Designing a minibinder against a polymerase nucleotidyl transferase domain-containing protein

A phenylalanine projects from a helix of the target, a polymerase nucleotidyl transferase domain-containing protein, offering its aromatic ring to a binder. The site also takes in a strand, a loop rich in aspartate and a further helical stretch. The binder has 73 residues and meets this surface with two helices. All structures and binding outcomes here are computed predictions, not laboratory measurements.

Target sequence: MTIMATFVEEREAHREARREKLSIALEEIIELLKGMGALRVVVFGSFVAGRLRRWSDLDILAVMPPSRSGGEWFRLVNDAVDTDVPADILTFTPEELESARERSSFVRHALRTGRVVHG

Starting binder: MKRERLERERRKILRNMKSAERNFKIMQEIYAGAPDDSPEKQREIREHFEEQEYLREKLAKVLRELEEVEEEE

Computed backbone of the complex, before any changes:
């Protein structure tokens, strides 16, 4: 076994383990959001693009019922999530998402390239 | 068990602080065209500071509890 081959094996093992850990966490977060009434859940970023790194985050956009503002949902959702992986969960009401889509290239890119996993 | 739980909570709080910063950046972009004194911009700034203070208080509590566990050991 060469040093080069060992290095490649370690990198592949790290990526596979990371993808599996992120996938498990994603499933848990999706179920949590559904139980809280999420209207739509979109995963985006490196997980969807397949550019996973050792410490890649989950990037999630959730459309929540208008019973609370996106900011109120942000605290409730992030307090409830209990995973070992870093996750960025953005929460919008439908009206807030429409405004964000009009105003933010970040949001437009996330919606264009993301994967709808609920809703 | 107690130490492990507290360390998990500390990591969660630190992650939530980072998530709150990213959320604030997006909200700043959303309202960039509004006047600086608009109710929307002022609310987002206030909510951001309040969320960070909330998380700092939670972190301080967890750190104090971790110190207590170390003293018991």
């Amino acid at each position: 076994m060469t040093i080069m081959a060992t290095f490649v094996e370690e990198r592949e093992a790290h990526r596979e383990a990371r993808r599996e850990k992120l996938s498990i966490a994603l499933e848990e977060i999706i179920e949590l959001l559904k139980g809280m009434g999420a209207l739509r859940v979109v995963v985006f970023g490196s997980f969807v693009a397949g550019r996973l790194r050792r410490w890649s985050d989950l990037d999630i956009l959730a459309v929540m019922p208008p019973s609370r503002s996106g900011g109120e949902w942000f605290r409730l959702v992030n307090d409830a999530v209990d995973t070992d992986v870093p996750a960025d969960i953005l929460t919008f009401t439908p009206e807030e998402l429409e405004s964000a889509r009009e105003r933010s290239s970040f949001v437009r890119h996330a919606l264009r390239t993301g994967r709808v996993v609920h809703g | 068990m107690k130490r492990e739980r507290l360390e998990r909570e500390r990591r969660k709080i630190l992650r939530n602080m980072k998530s709150a910063e990213r959320n604030f950046k997006i909200m700043q972009e959303i309202y960039a065209g509004a006047p600086d004194d608009s109710p929307e911009k002022q609310r987002e700034i206030r909510e951001h500071f309040e969320e960070q203070e909330y998380l700092r208080e939670k972190l301080a509590k967890v750190l104090r509890e971790l110190e207590e566990v170390e003293e018991e050991e």

That phenylalanine is the target's F74. Each step makes substitutions in the best binder so far, called the reference, and is compared with it. The starting binder is the first reference.

Step 1. What does E51D do in the binder's second helix?

Prediction: The variant scores far below the reference and is dropped. Binder E51 lies against target R75 and forms a salt bridge with it, whereas D51 keeps no steady contact. Binder Y54 also leaves R75, and binder N16 leaves target N78, although binder R8 gains a salt bridge to target D84. Aspartate has the same charge but is one methylene shorter, so reach probably matters here.

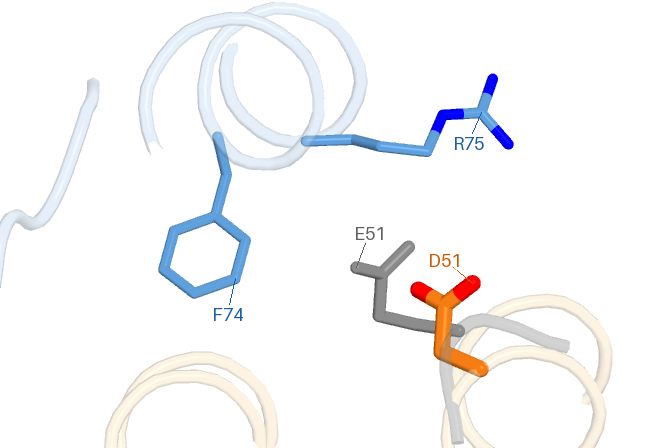
E51D beside target F74 and R75, with the old side chain gray, the new one orange and target residues blue. The close-ups each come from a single predicted structure, whose polar contacts are dashed; the text counts only contacts that most of the models share.

Step 2. How does the binder fare with A20S in its first helix and E50T in its second?

Prediction: The pair is predicted to destabilize the complex and is not kept. Serine rests on target F74 as alanine does, and position 50 only grazes target R75 with either side chain. Binder N16 stops leaning on target N78. These small shifts do not clearly explain the decline or show which substitution causes it.

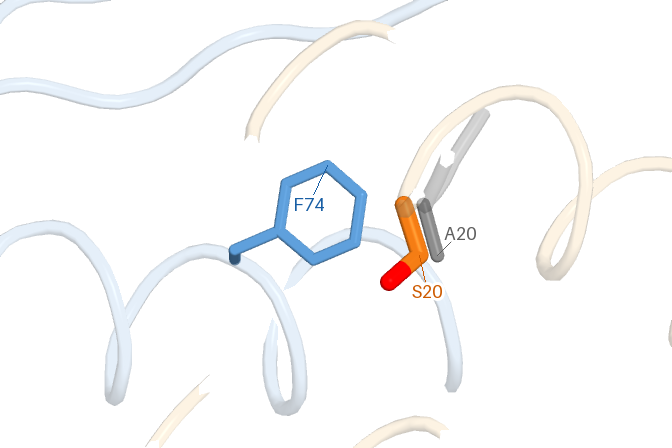
A20S beside target F74.

Step 3. What follows from I26V and E29K, both in the first helix?

Prediction: The design scores about level with the reference, which stays. The smaller valine still reaches target L90 and F106, preserving the nonpolar contact made by isoleucine. Lysine gives up the glutamate's hydrogen bond to target S104 and finds no steady partner, which suggests that this bond contributes little.

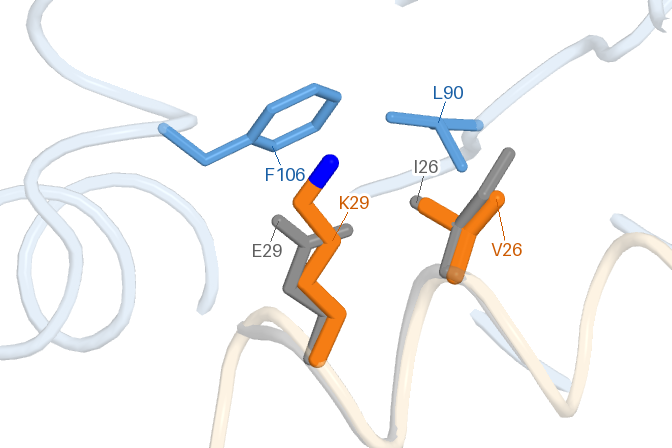
I26V and E29K with target L90 and F106, the old binder overlaid on the new pose.

Step 4. What happens when R15M and R22H replace two arginines of the first helix?

Prediction: Modelled stability is essentially unchanged, and the pair is not carried forward. Binder R15 hydrogen bonds to the backbone of target T83 and lies along V85 and P86, while methionine lies along P86, A87 and D88. At position 22, histidine trades a salt bridge with target D88 for a hydrogen bond and adds contact with target L90 and F106. The gains and losses may roughly cancel.

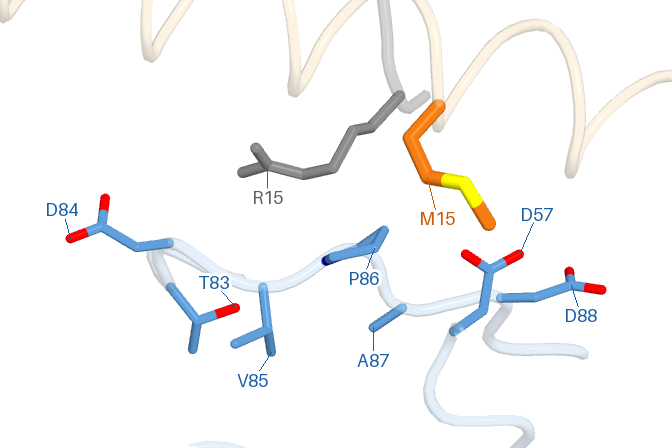
R15M with target D57 and the stretch from T83 to D88.

Step 5. What is the effect of K12M and I30Q, far apart along the first helix?

Prediction: Together they are predicted to destabilize the complex severely, so the reference stands. Binder K12 hydrogen bonds to the target backbone at D79 and V81. Binder I30 sits against target A100 and R103, and its backbone hydrogen bonds to R103. The variant cannot be placed reliably on the target, so its contacts are unknown, and either substitution could be responsible.

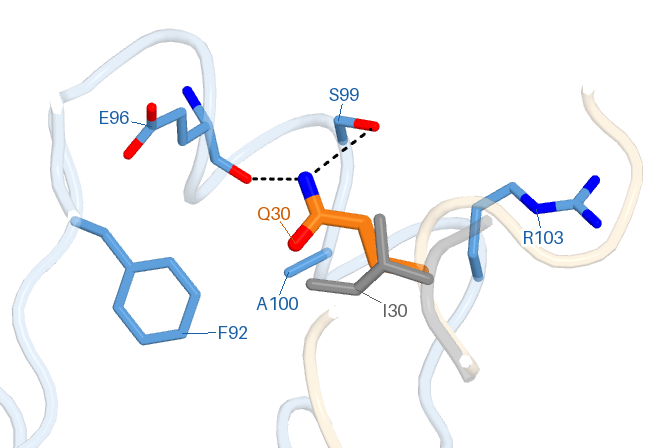
I30Q with target F92, E96, S99, A100 and R103.

Step 6. How does A20S fare alongside Y54F in the second helix?

Prediction: This combination scores below the reference and is set aside. Binder S20 again touches target F74. Binder Y54 lies against target R75 and D79 and hydrogen bonds to D79, but phenylalanine, lacking the hydroxyl, retains only R75. The lost bond is a plausible cost, though A20S also appears in step 2 and may share the blame.

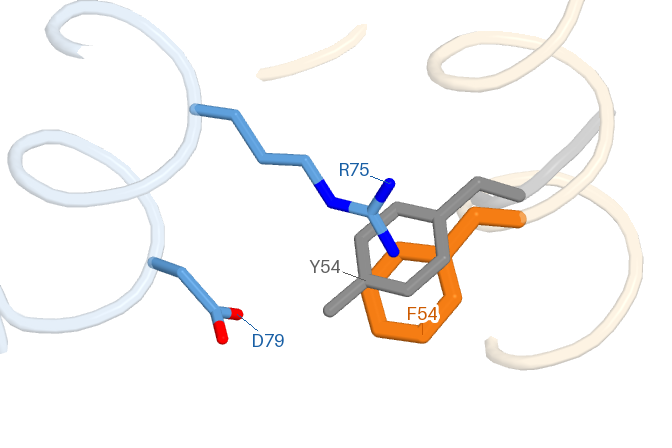
Y54F beside target R75 and D79.

Step 7. What does I30E do on its own?

Prediction: It scores far below the reference and is discarded. Isoleucine's fit against target A100 and R103 gives way to a complex with no dependable arrangement. Glutamate might seem a natural partner for that arginine, but the spot appears to favor nonpolar contact, and partly burying a charge is costly. The result also makes I30Q a reasonable suspect in step 5.

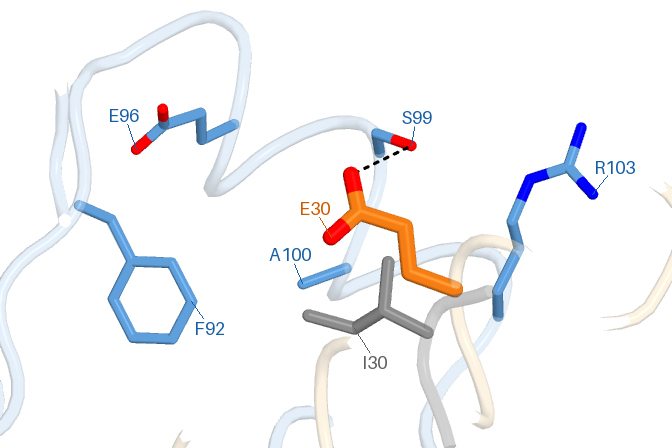
I30E with target F92, E96, S99, A100 and R103.

Step 8. What if E29L and E51I make a glutamate on each helix nonpolar?

Prediction: The pair is expected to destabilize the complex and is left behind. Binder L29 touches target S104 without the hydrogen bond. Binder I51 meets target F74, R75 and N78 but cannot form the salt bridge, and binder K12 and N16 lose hydrogen bonds to the target backbone. Read alongside steps 1 and 3, the missing bridge to R75 is the likelier cause, although this pair does not isolate it.

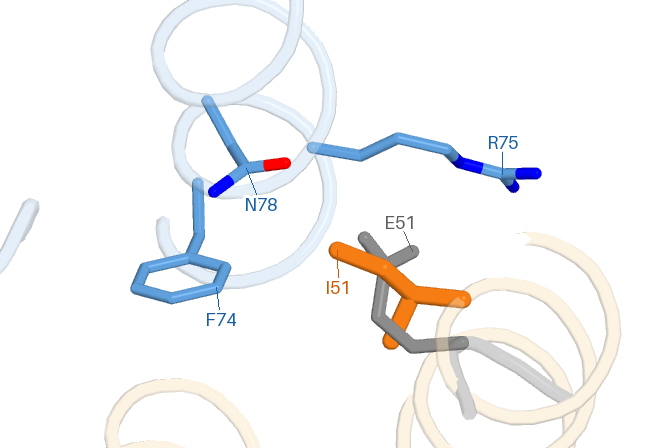
E51I with target F74, R75 and N78.

Step 9. What comes of pairing R15W with R22H?

Prediction: The design scores above the reference and takes its place. Tryptophan gives up arginine's hydrogen bond to target T83 and spreads along the target loop at D84, V85 and P86. Binder H22 hydrogen bonds to target D88 in place of the salt bridge and touches target F106. Binder R8 now engages target D82 and D84, and binder R11 forms a salt bridge with D84, while binder N16 loses its hold on target N78. Step 4 differs only in having methionine at position 15, so the advantage over that variant comes from tryptophan, probably because its broad ring covers the loop well.

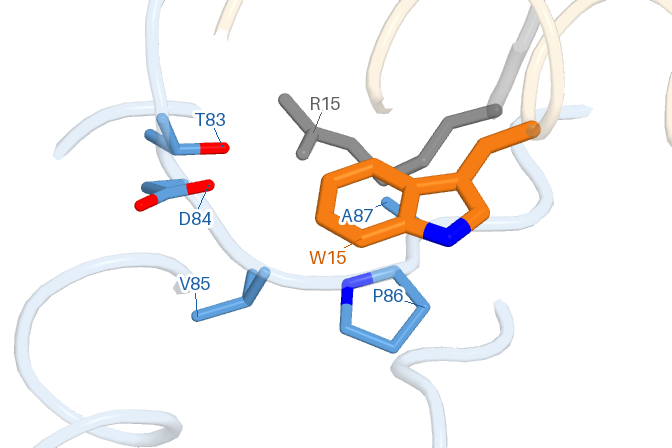
R15W with target T83, D84, V85, P86 and A87.

Step 10. With H22 in place, what does W15I do?

Prediction: Isoleucine is predicted to destabilize the complex, so W15 stays. The new side chain reaches only target P86, leaving D84 and V85, and binder R8 and R11 lose contacts with D84. Nonpolar character alone seems insufficient here. A compact, branched side chain offers the loop much less surface than a flat indole ring.

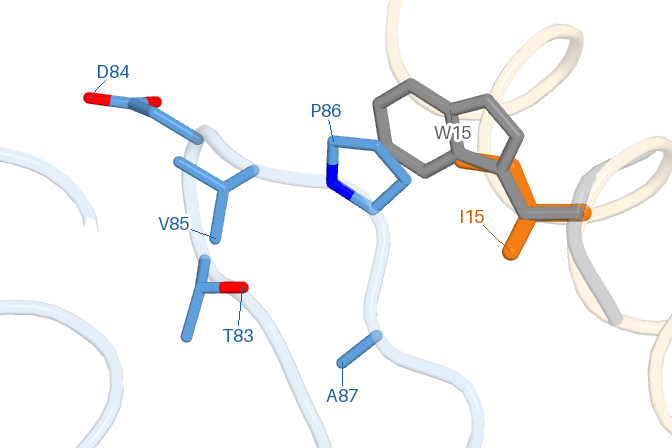
W15I with target T83, D84, V85, P86 and A87.

Step 11. How does the complex respond to M27Y in the first helix?

Prediction: This substitution is predicted to stabilize the complex and joins the reference. Methionine touches only target F92. Tyrosine keeps that contact, lies against target E96, and hydrogen bonds to both E96 and the backbone of target T91. Binder H22 also gains contact with target L90. A ring tipped with a hydroxyl appears well suited to a place where an aromatic surface borders polar groups.

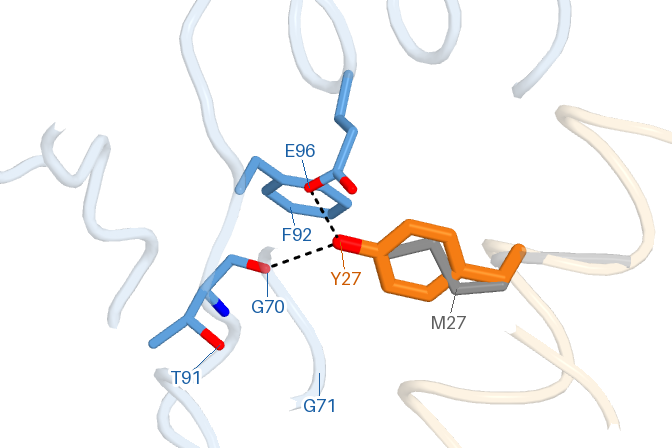
M27Y with target G70, G71, T91, F92 and E96.

Step 12. What does N23L do one helical turn away?

Prediction: The variant scores above the reference and replaces it. By now binder N23 lies against target F74 and L90, and leucine extends this contact to F92. Binder F24 and Y27 also settle against target G71 and G70, respectively, while binder E29 eases away from target S104 and binder I30 from F92. Leucine is close to asparagine in size, so the likely benefit is replacing a polar amide with hydrocarbon amid nonpolar neighbors.

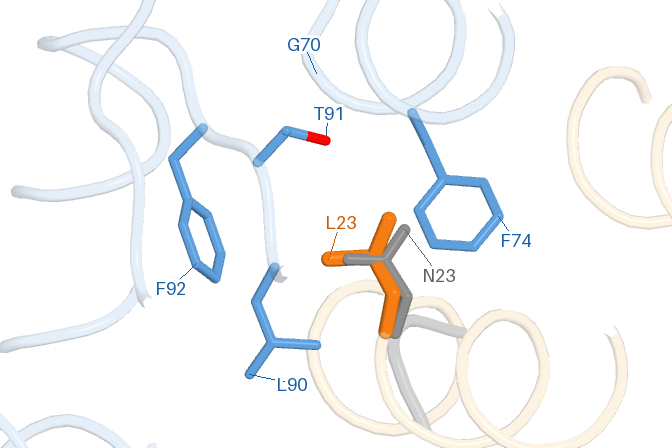
N23L with target G70, F74, L90, T91 and F92.

Step 13. What results from N16V and A20N, neighbors on the first helix?

Prediction: The pair scores about the same as the reference and is not adopted. Binder V16 keeps asparagine's contact with target N78 and adds F74, while binder N20 rests on F74 as alanine does. Binder F24 and Y27 lose their contacts with the target glycines. The substitutions could each be neutral or could offset one another.

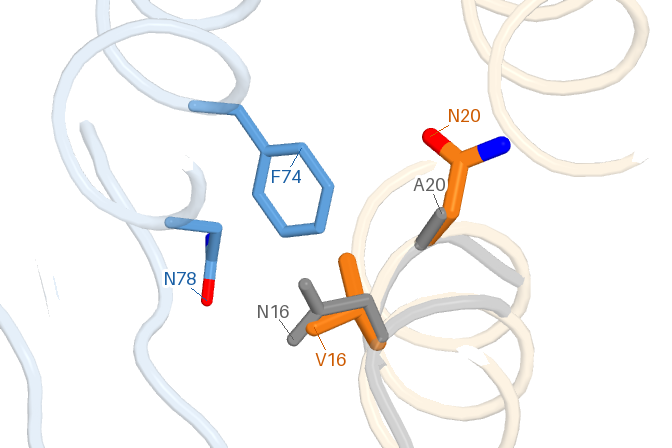
N16V and A20N beside target F74 and N78.

Step 14. What does N16V do alone?

Prediction: Computed stability hardly moves, and the reference is retained. Valine again adds target F74 to the contact with N78, this time without changes elsewhere. This implies that A20N is also roughly neutral in step 13, and that simply touching more of F74 is not enough for a gain.

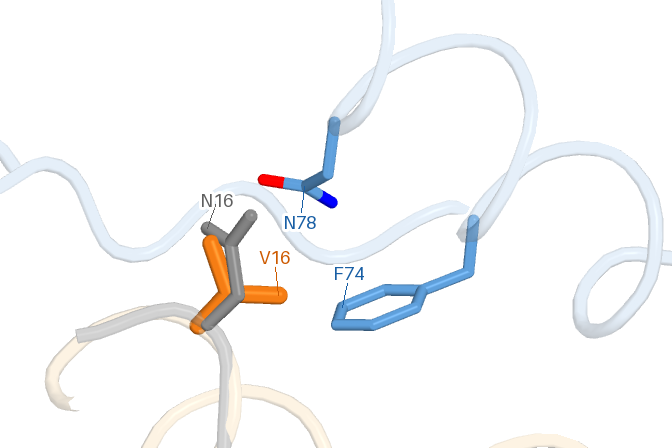
N16V beside target F74 and N78.

Step 15. What happens when R56E reverses a charge on the second helix?

Prediction: The variant scores on a par with the reference, which keeps R56. Neither side chain has a steady partner on the target, which probably explains why the reversal is tolerated. Binder F24 and Y27 slip off the target glycines and binder E29 moves against target S104, with no evident net effect.

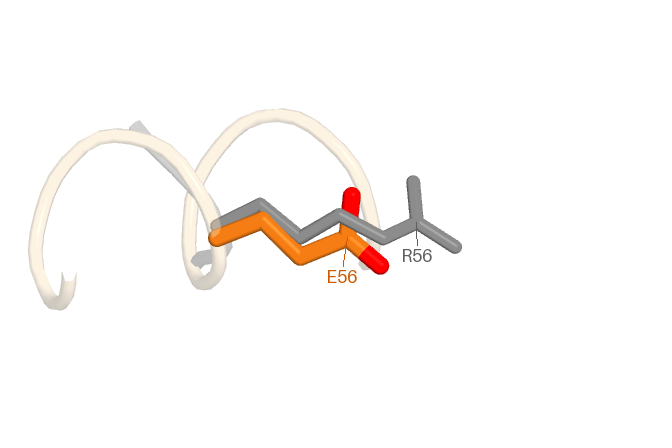
R56E, with no target residue near enough to draw.

Step 16. How does D36A, in a binder loop, affect the design?

Prediction: No appreciable change in stability is expected, and the substitution is not kept. Neither aspartate nor alanine makes lasting contact with the target, so removing the charge leaves the interface as it is.

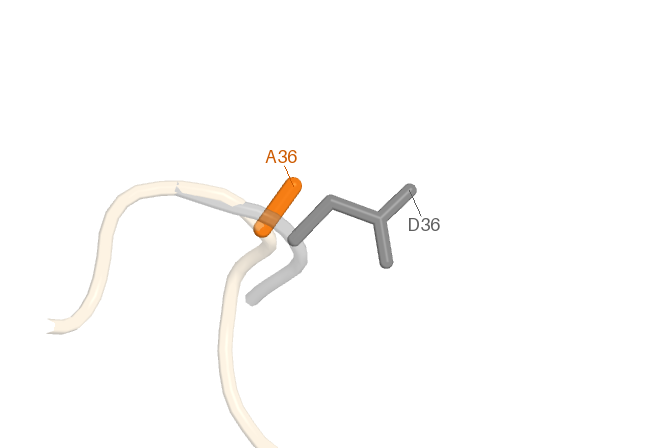
D36A, with no target residue near enough to draw.

Step 17. What do R11H and I30R do together in the first helix?

Prediction: They are predicted to destabilize the complex greatly, and the reference holds. Binder H11 loses the salt bridge to target D84, and the grip on that loop loosens as binder R8 leaves D84 and binder W15 leaves D84 and V85. Binder R30 still touches target S99 and A100, adding contact with E96 and a hydrogen bond to S99, but its backbone no longer bonds to R103. Binder E44 also comes close to the like charge of target E96. Both ends of the interface are disturbed, so the cost cannot be assigned to one substitution.

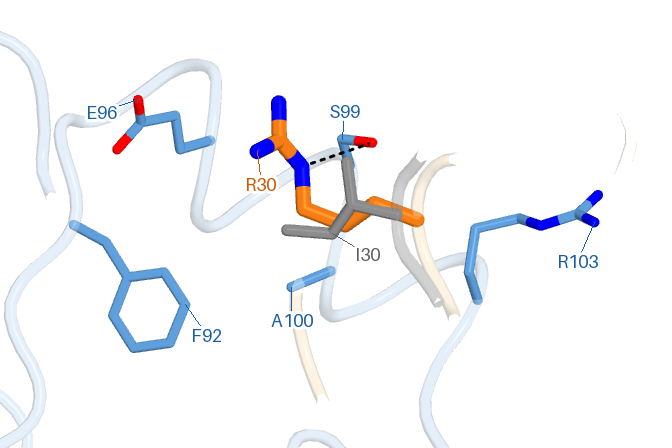
I30R with target F92, E96, S99, A100 and R103.

The best design overall is the reference from step 12, carrying R15W, R22H, N23L and M27Y. It scores far above the starting binder, and its interface is predicted with confidence.

Final binder: MKRERLERERRKILWNMKSAEHLFKIYQEIYAGAPDDSPEKQREIREHFEEQEYLREKLAKVLRELEEVEEEE

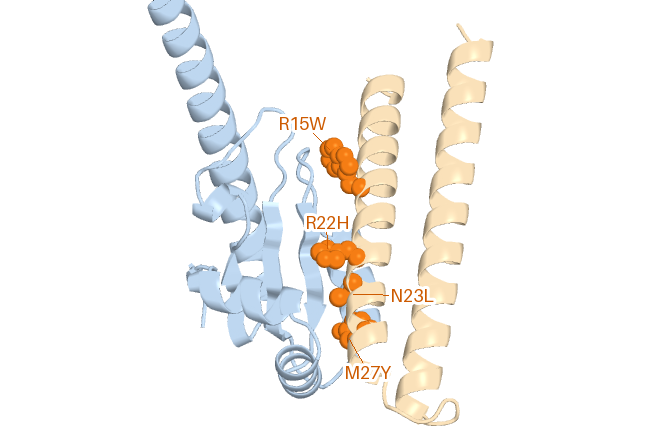
The final complex, with the target pale blue, the binder pale orange and the side chains that differ from the start as orange spheres.

Against this target, the predictions favor a first helix with a nonpolar center and polar groups placed to meet partners. Binder position 15 does best with a broad aromatic ring over the target loop from D84 to P86. Position 23 favors leucine against target F74, L90 and F92, and position 27 favors tyrosine, which touches F92 while hydrogen bonding to T91 and E96. Histidine fits at 22 beside target D88, though its own contribution is not isolated. Isoleucine or valine appears to serve at 26, and isoleucine is the best residue tried at 30.

Around this center, the predictions favor keeping the binder's basic R8, R11 and K12 near the acidic target loop. On the second helix, they favor a glutamate at 51, long enough to pair with target R75, and probably a tyrosine at 54 to bond with target D79. They argue against shortening or neutralizing E51, shrinking W15, or putting a polar or charged side chain at 30, although some of this evidence comes from paired substitutions. The changes tried at binder positions 16, 36 and 56 offer no predicted gain in binding.